# Side-chain chemistry of a minibinder for an NYN domain

An arginine-rich protein surface poses a problem of compensation: charged and polar groups give up water when a partner covers them, and the partner must offer something in return. The site considered here, on an NYN domain-containing protein from Actinomycetota, mixes such groups with an exposed tryptophan and a run of glycines.

The target sequence, which may be one domain of the protein, is: MASVLVDGENVRRSLWPNIGRDELEQRAGAWGRDRGHDVVVVWEGAETADDVIARRVTELPPPLWVVTSDRELRERVADGVERIVGGGSFARELP

The starting design, a 64-residue minibinder, is: NNNGKSPKSRLYDRLLDKASAYLDRLVEKGIITEKEAQELFSIVSDAVEQDDEEKAILIVKLLQ

Here is the predicted structure of the unmutated complex.
């Protein structure tokens, strides 16, 4: 049982055909329910998605997973998470 | 926002967007099937995930 922080734009770009934010959230949520994980898809807002994810990694109880192919974000969060999943790998698992 | 992303991350975003647009067009014209487009896109997406910059660039060039 993990809290899974999803880099939304990274995953959306890793899908063909592209899908909207609402559809990604629905499919990622279904993925999490099927596997017993809590999924949060993170978007740009007042803060960058990278900054939000890096902060939430320090706030949430482990185990934590981060979904992104972005190398810089992976490096920022590596010490705080159990697992990092690539955007393309995650996208292919979505129902 | 450029300050939130490295140059390599921006390159990968551009490559994925470009591949998606080309594959959309090929499917629309009936040149390839949707299944073929998904397979071709996955090759680009995998190269990006593996941080294989040269491979990602090469594959997108070959799609054109």
């Amino acid at each position: 049982m993990a809290s899974v922080l999803v880099d939304g734009e990274n995953v959306r770009r890793s899908l063909w055909p592209n899908i909207g934010r609402d559809e990604l959230e629905q499919r990622a949520g279904a993925w999490g329910r099927d596997r017993g994980h809590d999924v949060v898809v993170v978007w740009e807002g007042a803060e960058t998605a990278d900054d939000v994810i890096a902060r939430r990694v320090t706030e949430l109880p482990p185990p934590l997973w981060v979904v992104t192919s972005d190398r810089e974000l992976r490096e920022r969060v590596a010490d705080g998470v159990e697992r990092i999943v690539g955007g393309g790998s995650f996208a292919r698992e979505l129902p | 926002n450029n300050n939130g992303k490295s140059p390599k991350s921006r390159l990968y975003d551009r490559l994925l967007d470009k591949a998606s647009a080309y594959l959309d067009r090929l499917v629309e014209k009936g040149i390839i099937t949707e299944k073929e487009a998904q397979e071709l896109f996955s090759i680009v997406s995998d190269a990006v995930e593996q941080d294989d910059e040269e491979k990602a660039i090469l594959i997108v060039k070959l799609l054109q």

All structures and binding effects described here come from prediction rather than measurement. Each step alters the baseline, meaning the best design so far, and is compared with it.

## 1. Position 20

The variant with S to K at position 20 shows improved predicted binding. The binder's S20, in helix 1, hardly reaches target W16. Lysine lies against target R13 and W16 and hydrogen-bonds to N18 and the backbone of R12, R13 and L15. Its length probably brings the ammonium group to carbonyl oxygens that serine cannot reach. Elsewhere, binder S6 gains a hydrogen bond to target E72, and binder L23 leaves W16. The variant becomes the baseline.

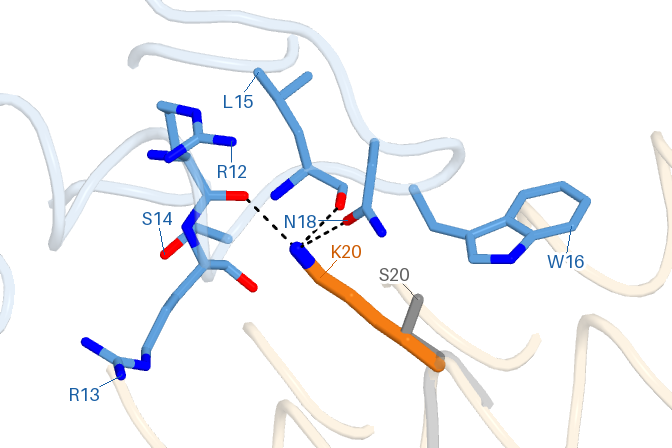
S to K at position 20 beside target R12 to W16 and N18, with the old side chain gray, the new one orange and target residues blue. Here and below, any dashes link polar atoms that lie close in one sampled model; the text follows the consensus of the predictions, so the two can differ.

## 2. Position 20

If K to F is made at position 20, predicted binding falls sharply. The ring rests against target W16, P17 and N18, but it cannot donate the lysine's hydrogen bonds, and binder D24 also loses its bond to W16. Nonpolar contact appears a poor exchange for those bonds. K20 stays.

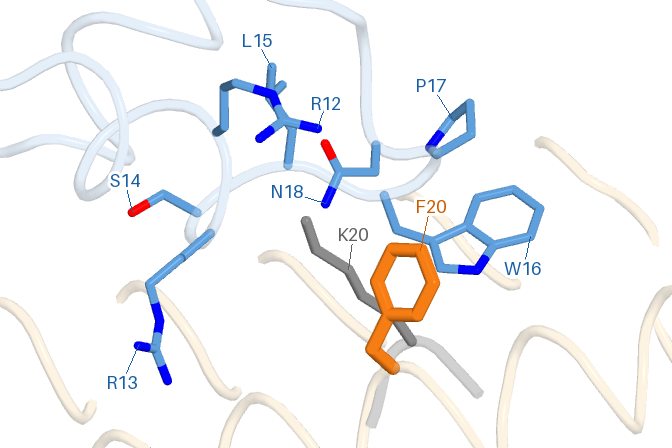
K to F at position 20, with target residues R12 to N18.

## 3. Position 42

Once S to D is made at position 42, the modelled interaction is strengthened. Serine, in helix 2, only grazes target R92, whereas aspartate settles against it, and binder S45 gains a hydrogen bond to the same arginine. No salt bridge appears from D42, but a negative charge near the guanidinium group plausibly helps. The swap is carried forward.

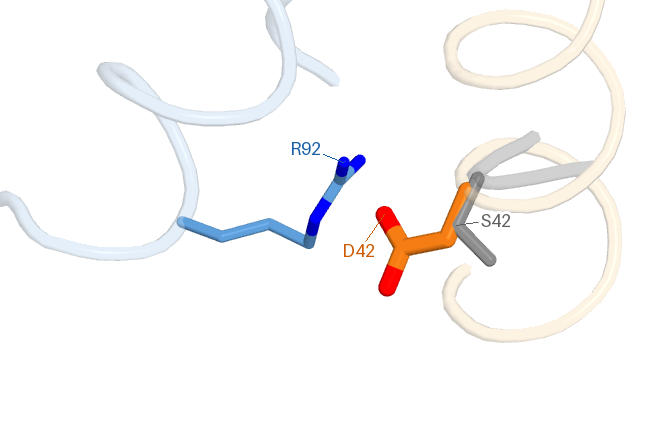
S to D at position 42, next to target R92.

## 4. Position 20

The swap K to L at position 20 greatly lowers predicted affinity. Leucine touches target W16 and N18 but forfeits the hydrogen bonds to N18 and the R12 and L15 backbone. Other contacts shift in both directions, with binder L23 regaining W16 and binder S45 releasing R92. Aliphatic and aromatic replacements thus fare alike, suggesting that this position needs a hydrogen-bond donor. The baseline is unchanged.

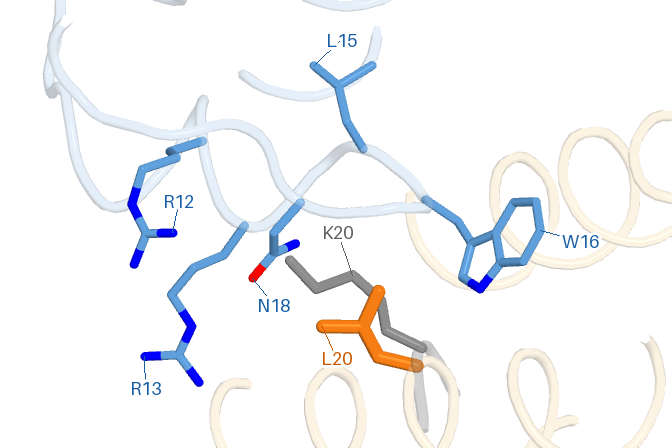
K to L at position 20, with target R12, R13, L15, W16 and N18.

## 5. Positions 41 and 42

Relative to the baseline, F to R at position 41 with D to E at position 42 is predicted to bind far worse. Binder F41 had covered target S14, L15 and W16, and D42 had adjoined R92, but the variant cannot be placed reliably on the target. Burying an arginine in that patch could be costly, although this step cannot separate the swaps. Neither is kept.

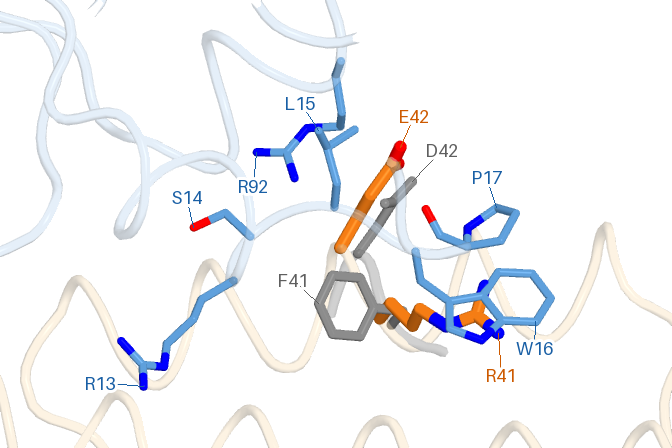
F to R at position 41 and D to E at position 42, laid onto the earlier design's pose near target R13 to P17 and R92.

## 6. Position 17

The variant with D to W at position 17 shows greatly reduced predicted binding. Binder D17, in helix 1, forms a salt bridge with target R13, while tryptophan finds no lasting partner. Binder D51 also loses touch with target R71. The missing charge pair is the likeliest cause, and D17 is retained.

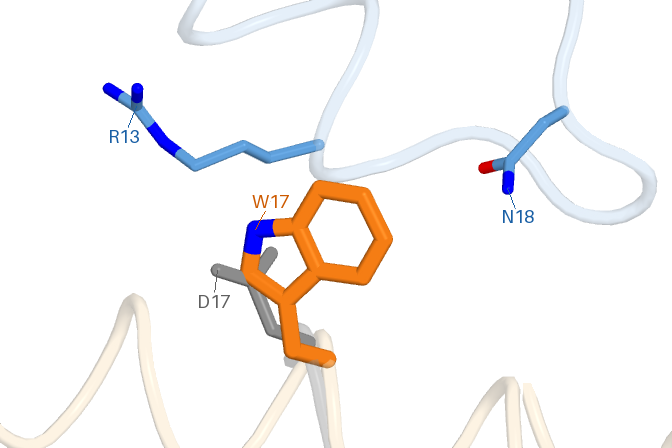
D to W at position 17, with target R13 and N18.

## 7. Positions 16 and 41

If L to Q at position 16 and F to M at position 41 are made together, predicted binding goes up. Glutamine keeps leucine's contact with target R13 and adds a hydrogen bond to S14. Methionine still meets target S14 and W16 but no longer L15. Binder S45 now touches S14 and bonds to its backbone, and binder L23 returns to W16, while binder Q38 leaves W16 and K20 stops lying against R13. The gain may reflect better polar pairing around S14, though it cannot be divided between the swaps here. Both enter the baseline.

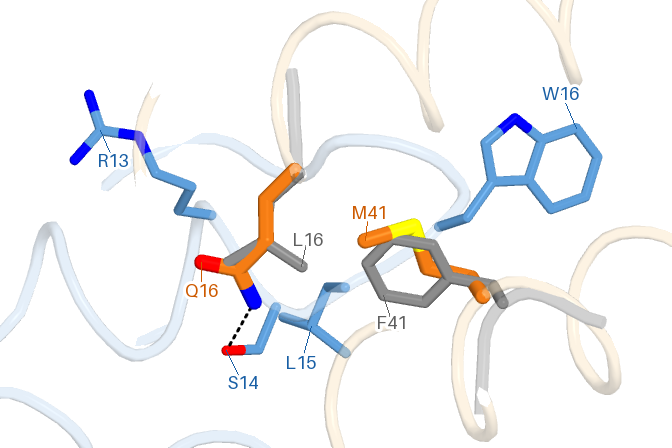
L to Q at position 16 and F to M at position 41, with target R13 to W16.

## 8. Position 41

Once M to F is made at position 41, the predicted interaction is weakened. This reversal restores the ring's contact with target L15, along with those of binder Q38 with W16 and K20 with R13. However, binder S45 loses its hold on target S14. Since Q16 remains, methionine evidently contributes in its own right, perhaps because a slender, flexible chain lets S45 approach. M41 stays.

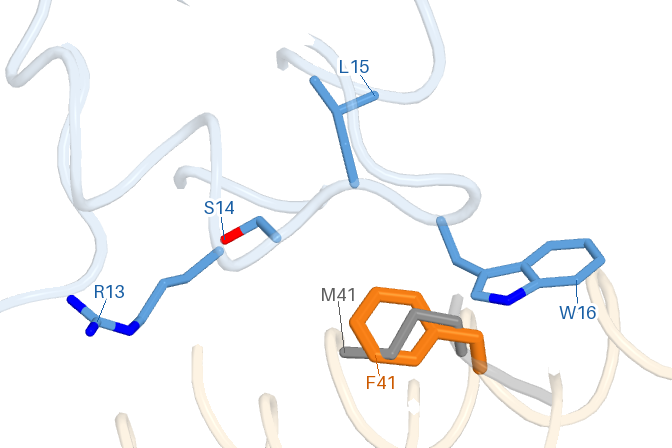
M to F at position 41, with target R13 to W16.

## 9. Positions 42 and 48

Together, D to R at position 42 and V to I at position 48 lower predicted affinity severely. The new arginine still lies against target R92, now pairing like charges, and isoleucine loses valine's faint contact with target S69. Binder K20 gives up its bonds to the R12 and L15 backbone, although binder D51 gains a salt bridge with target R71. Repulsion is a reasonable explanation, but neither swap is tested alone. Both are discarded.

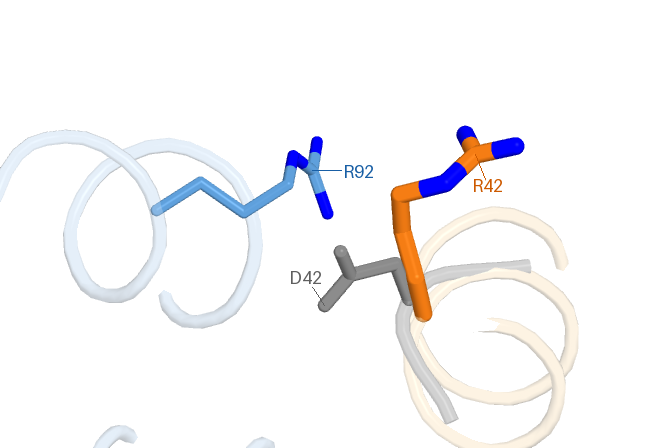
D to R at position 42, facing target R92.

## 10. Position 16

Relative to the baseline, Q to K at position 16 is expected to bind worse. Like glutamine, lysine leans on target R13 and hydrogen-bonds to S14, so the contacts do not explain the decline. A positive charge beside R13 may be responsible. Q16 is retained.

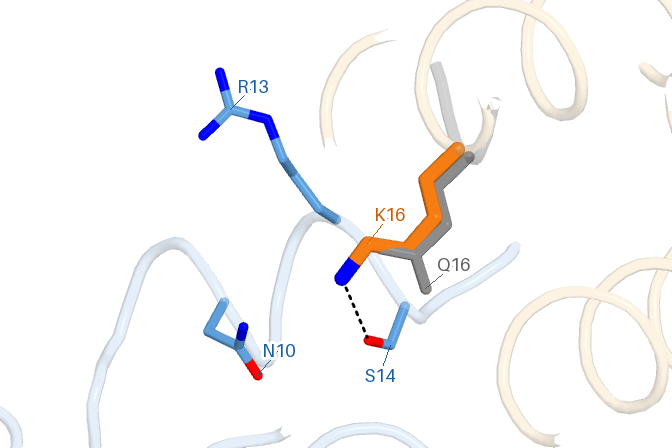
Q to K at position 16, with target N10, R13 and S14.

## 11. Positions 13 and 16

The variant with D to Y at position 13 and Q to K at position 16 shows much poorer predicted binding, with no dependable bound arrangement. Binder D13 had formed a salt bridge with target R13, and Q16 had engaged R13 and S14. The lysine alone cost less in step 10, so replacing the aspartate probably adds to the damage. The baseline stands.

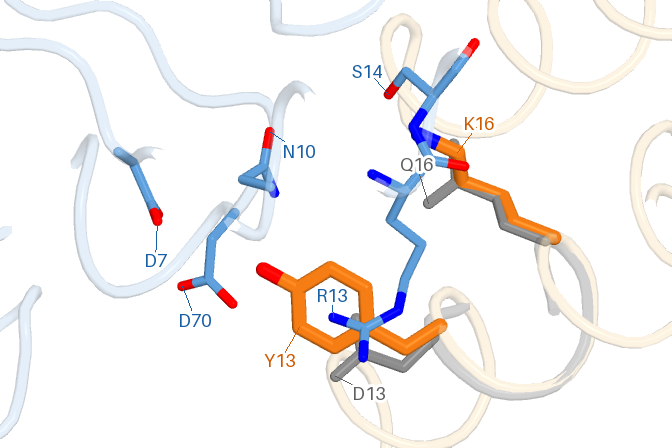
D to Y at position 13 and Q to K at position 16, laid onto the earlier design's pose near target D7, N10, R13, S14 and D70.

## 12. Positions 27 and 42

If V to K at position 27 is combined with D to E at position 42, predicted binding goes down. Lysine, in helix 1, touches target W16 as valine did, and glutamate remains against target R92. The unchanged contacts offer no explanation, although a charged chain may suit the indole less well than a compact nonpolar one. Neither swap is adopted.

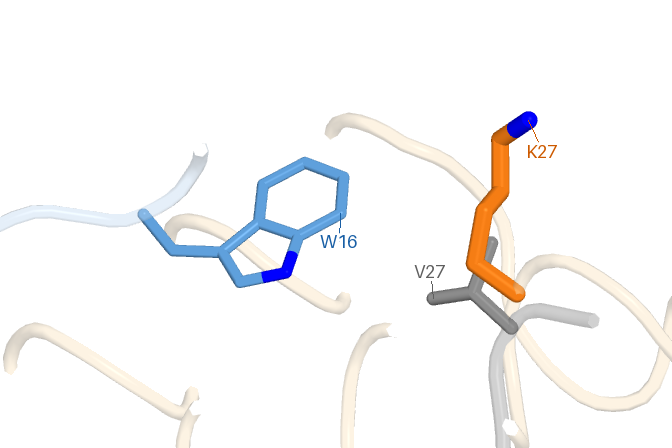
V to K at position 27, beside target W16.

## 13. Positions 6 and 51

Once S to N at position 6 and D to N at position 51 are made, the modelled interaction is badly undermined. Both binder residues lie in loops. N6 still touches target E72 but lacks the hydrogen bond made by the S6 backbone, and N51 stays against target R71 without a complementary charge. Binder K20 also loses its contact with W16 and its bond to the L15 backbone. Either swap could be responsible, and both are dropped.

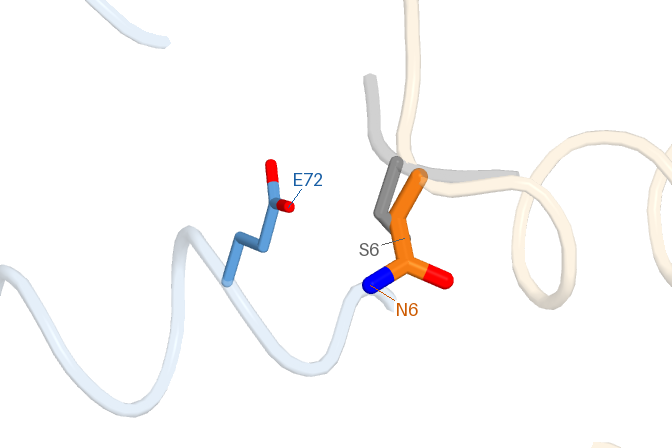
S to N at position 6, next to target E72.

## 14. Positions 41 and 42

The combination of M to W at position 41 and D to E at position 42 sharply lowers predicted affinity. No credible binding geometry emerges to replace the contacts of binder M41 with target S14 and W16, or of D42 with R92. Tryptophan may be too bulky where methionine already outperforms phenylalanine, though it is not tested alone. The baseline is kept.

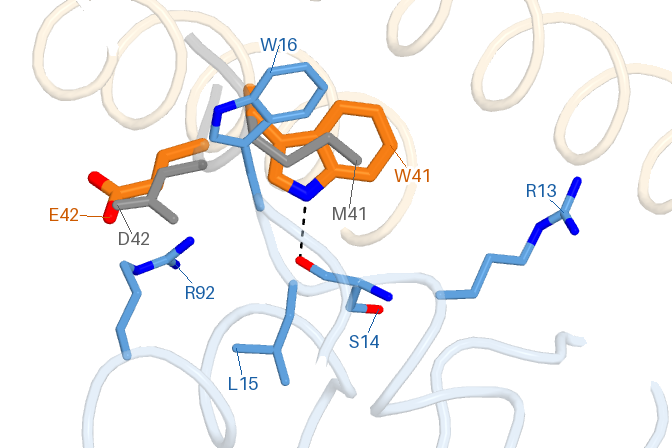
M to W at position 41 and D to E at position 42, with target R13 to W16 and R92.

## 15. Position 16

Relative to the baseline, Q to W at position 16 is predicted to bind far worse, and its placement on the target becomes uncertain. The space beside target R13 and S14 has accommodated leucine, glutamine and lysine, so a rigid double ring probably crowds it. Q16 stays.

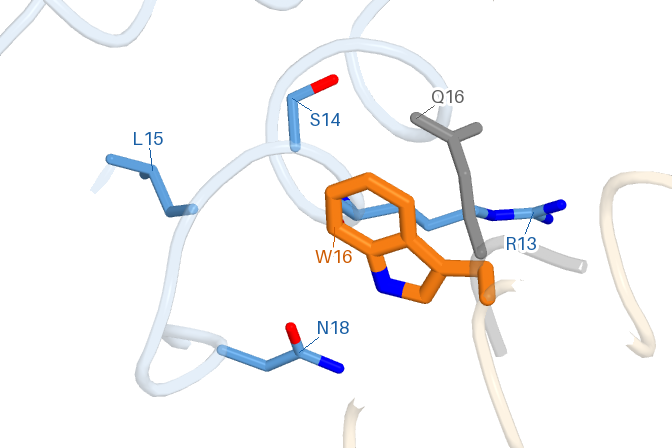
Q to W at position 16, with target R13, S14, L15 and N18.

## 16. Position 49

The variant with E to N at position 49 shows a steep loss of predicted binding. Binder E49, in helix 2, lies against target G86 and hydrogen-bonds to S89 and the backbone of G88 and S89, while its own backbone bonds to R71. A carboxylate suits such exposed amide groups at the start of a helix. The shorter, neutral asparagine bonds to target S69 and R74 instead, apparently an inadequate substitute. E49 is retained.

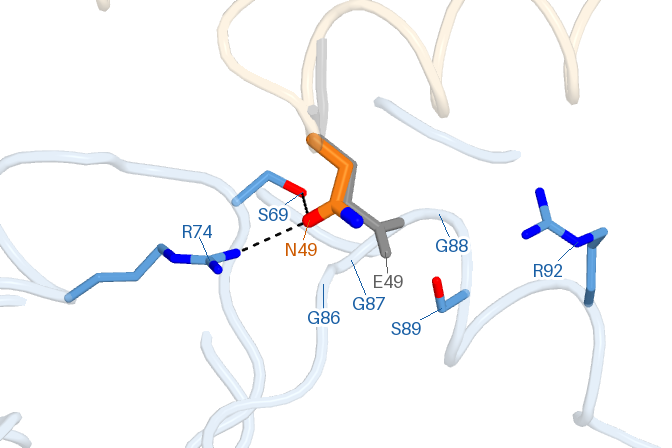
E to N at position 49, with target S69, R74, G86 to S89 and R92.

## 17. Position 42

If D to E is made alone at position 42, predicted binding stays about the same. Either acid rests against target R92, so charge seems to matter more than length. This suggests that the losses in steps 5, 12 and 14 stem mainly from the accompanying swaps at positions 41 and 27, although step 5 used an earlier baseline. D42 remains.

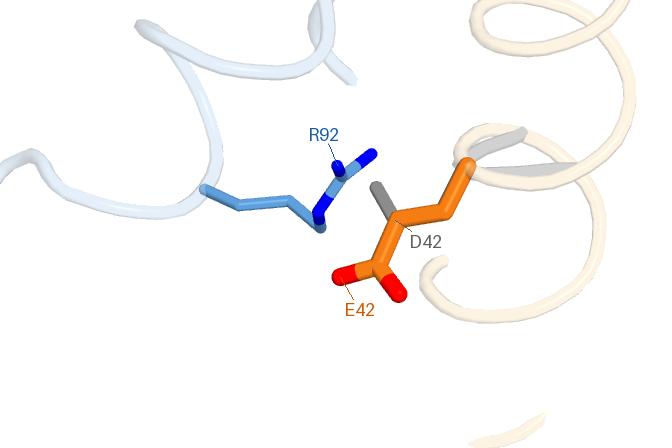
D to E at position 42, next to target R92.

## 18. Position 3

Once N to L is made at position 3, the predicted interaction is essentially preserved. Asparagine, in the binder's N-terminal loop, has no persistent target contact, and leucine merely brushes target T48. The position appears peripheral, and the swap is not adopted.

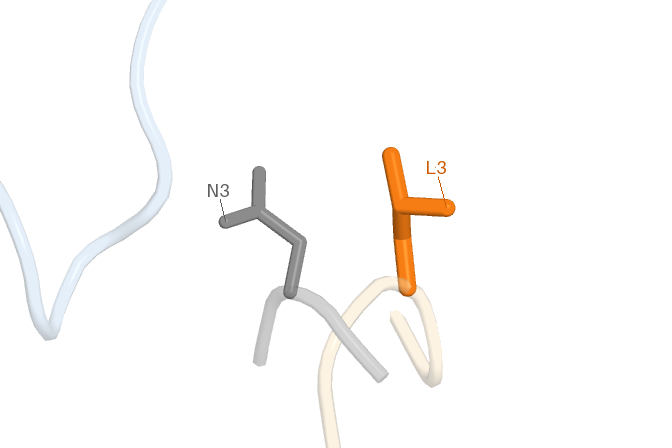
N to L at position 3, with the old binder laid onto the new pose and no target residue close enough to be drawn.

## 19. Position 49

The swap E to H at position 49 greatly lowers predicted affinity. Histidine still touches target G86 but, like asparagine, bonds to S69 and R74 and abandons G88 and S89. Binder Q16 also loses its bond to target S14. New salt bridges, from binder D42 to R92 and D51 to R71, do not compensate, again pointing to the glutamate's hydrogen bonds as the important feature. The baseline is unchanged.

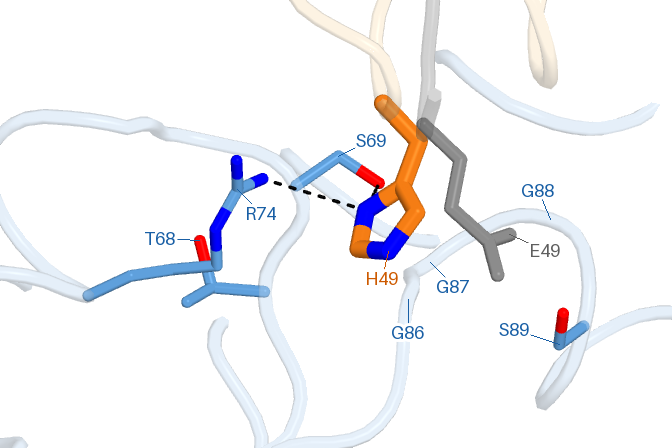
E to H at position 49, with target T68, S69, R74 and G86 to S89.

## The final design and the demands of the site

The best design carries L to Q at position 16, S to K at position 20, F to M at position 41 and S to D at position 42. It is predicted to bind far better than the start, through a confidently modelled interface.

Its sequence is: NNNGKSPKSRLYDRLQDKAKAYLDRLVEKGIITEKEAQELMDIVSDAVEQDDEEKAILIVKLLQ

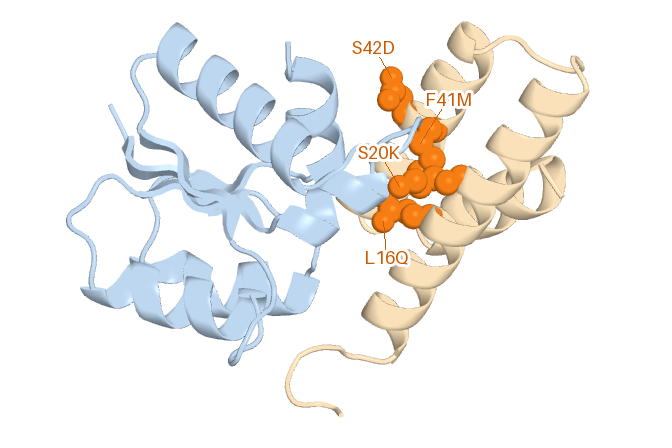
The whole final complex, with the target pale blue, the binder pale orange and the side chains that differ from the start as orange spheres.

The predictions favor a lysine at binder position 20 to reach the target backbone at R12 and L15, and a glutamate at 49 to accept hydrogen bonds from G88 and S89. They also favor acids facing target arginines: D17 and probably D13 at R13, and either D or E at position 42 beside R92. Binder D46 also pairs with R92, but is untested.

Near target S14, the preferred residues are a neutral, polar glutamine at binder position 16 and a flexible methionine at 41. That methionine joins binder L23, V27 and A37 in a nonpolar surround for target W16, to which D24 hydrogen-bonds. The changes to avoid are nonpolar residues at 20, asparagine or histidine at 49, tryptophan at 16 or 17, and lysine at 16. Large aromatics at 41 and positive charge at 27, 41 or 42 also look unfavorable, though that evidence comes mostly from paired swaps.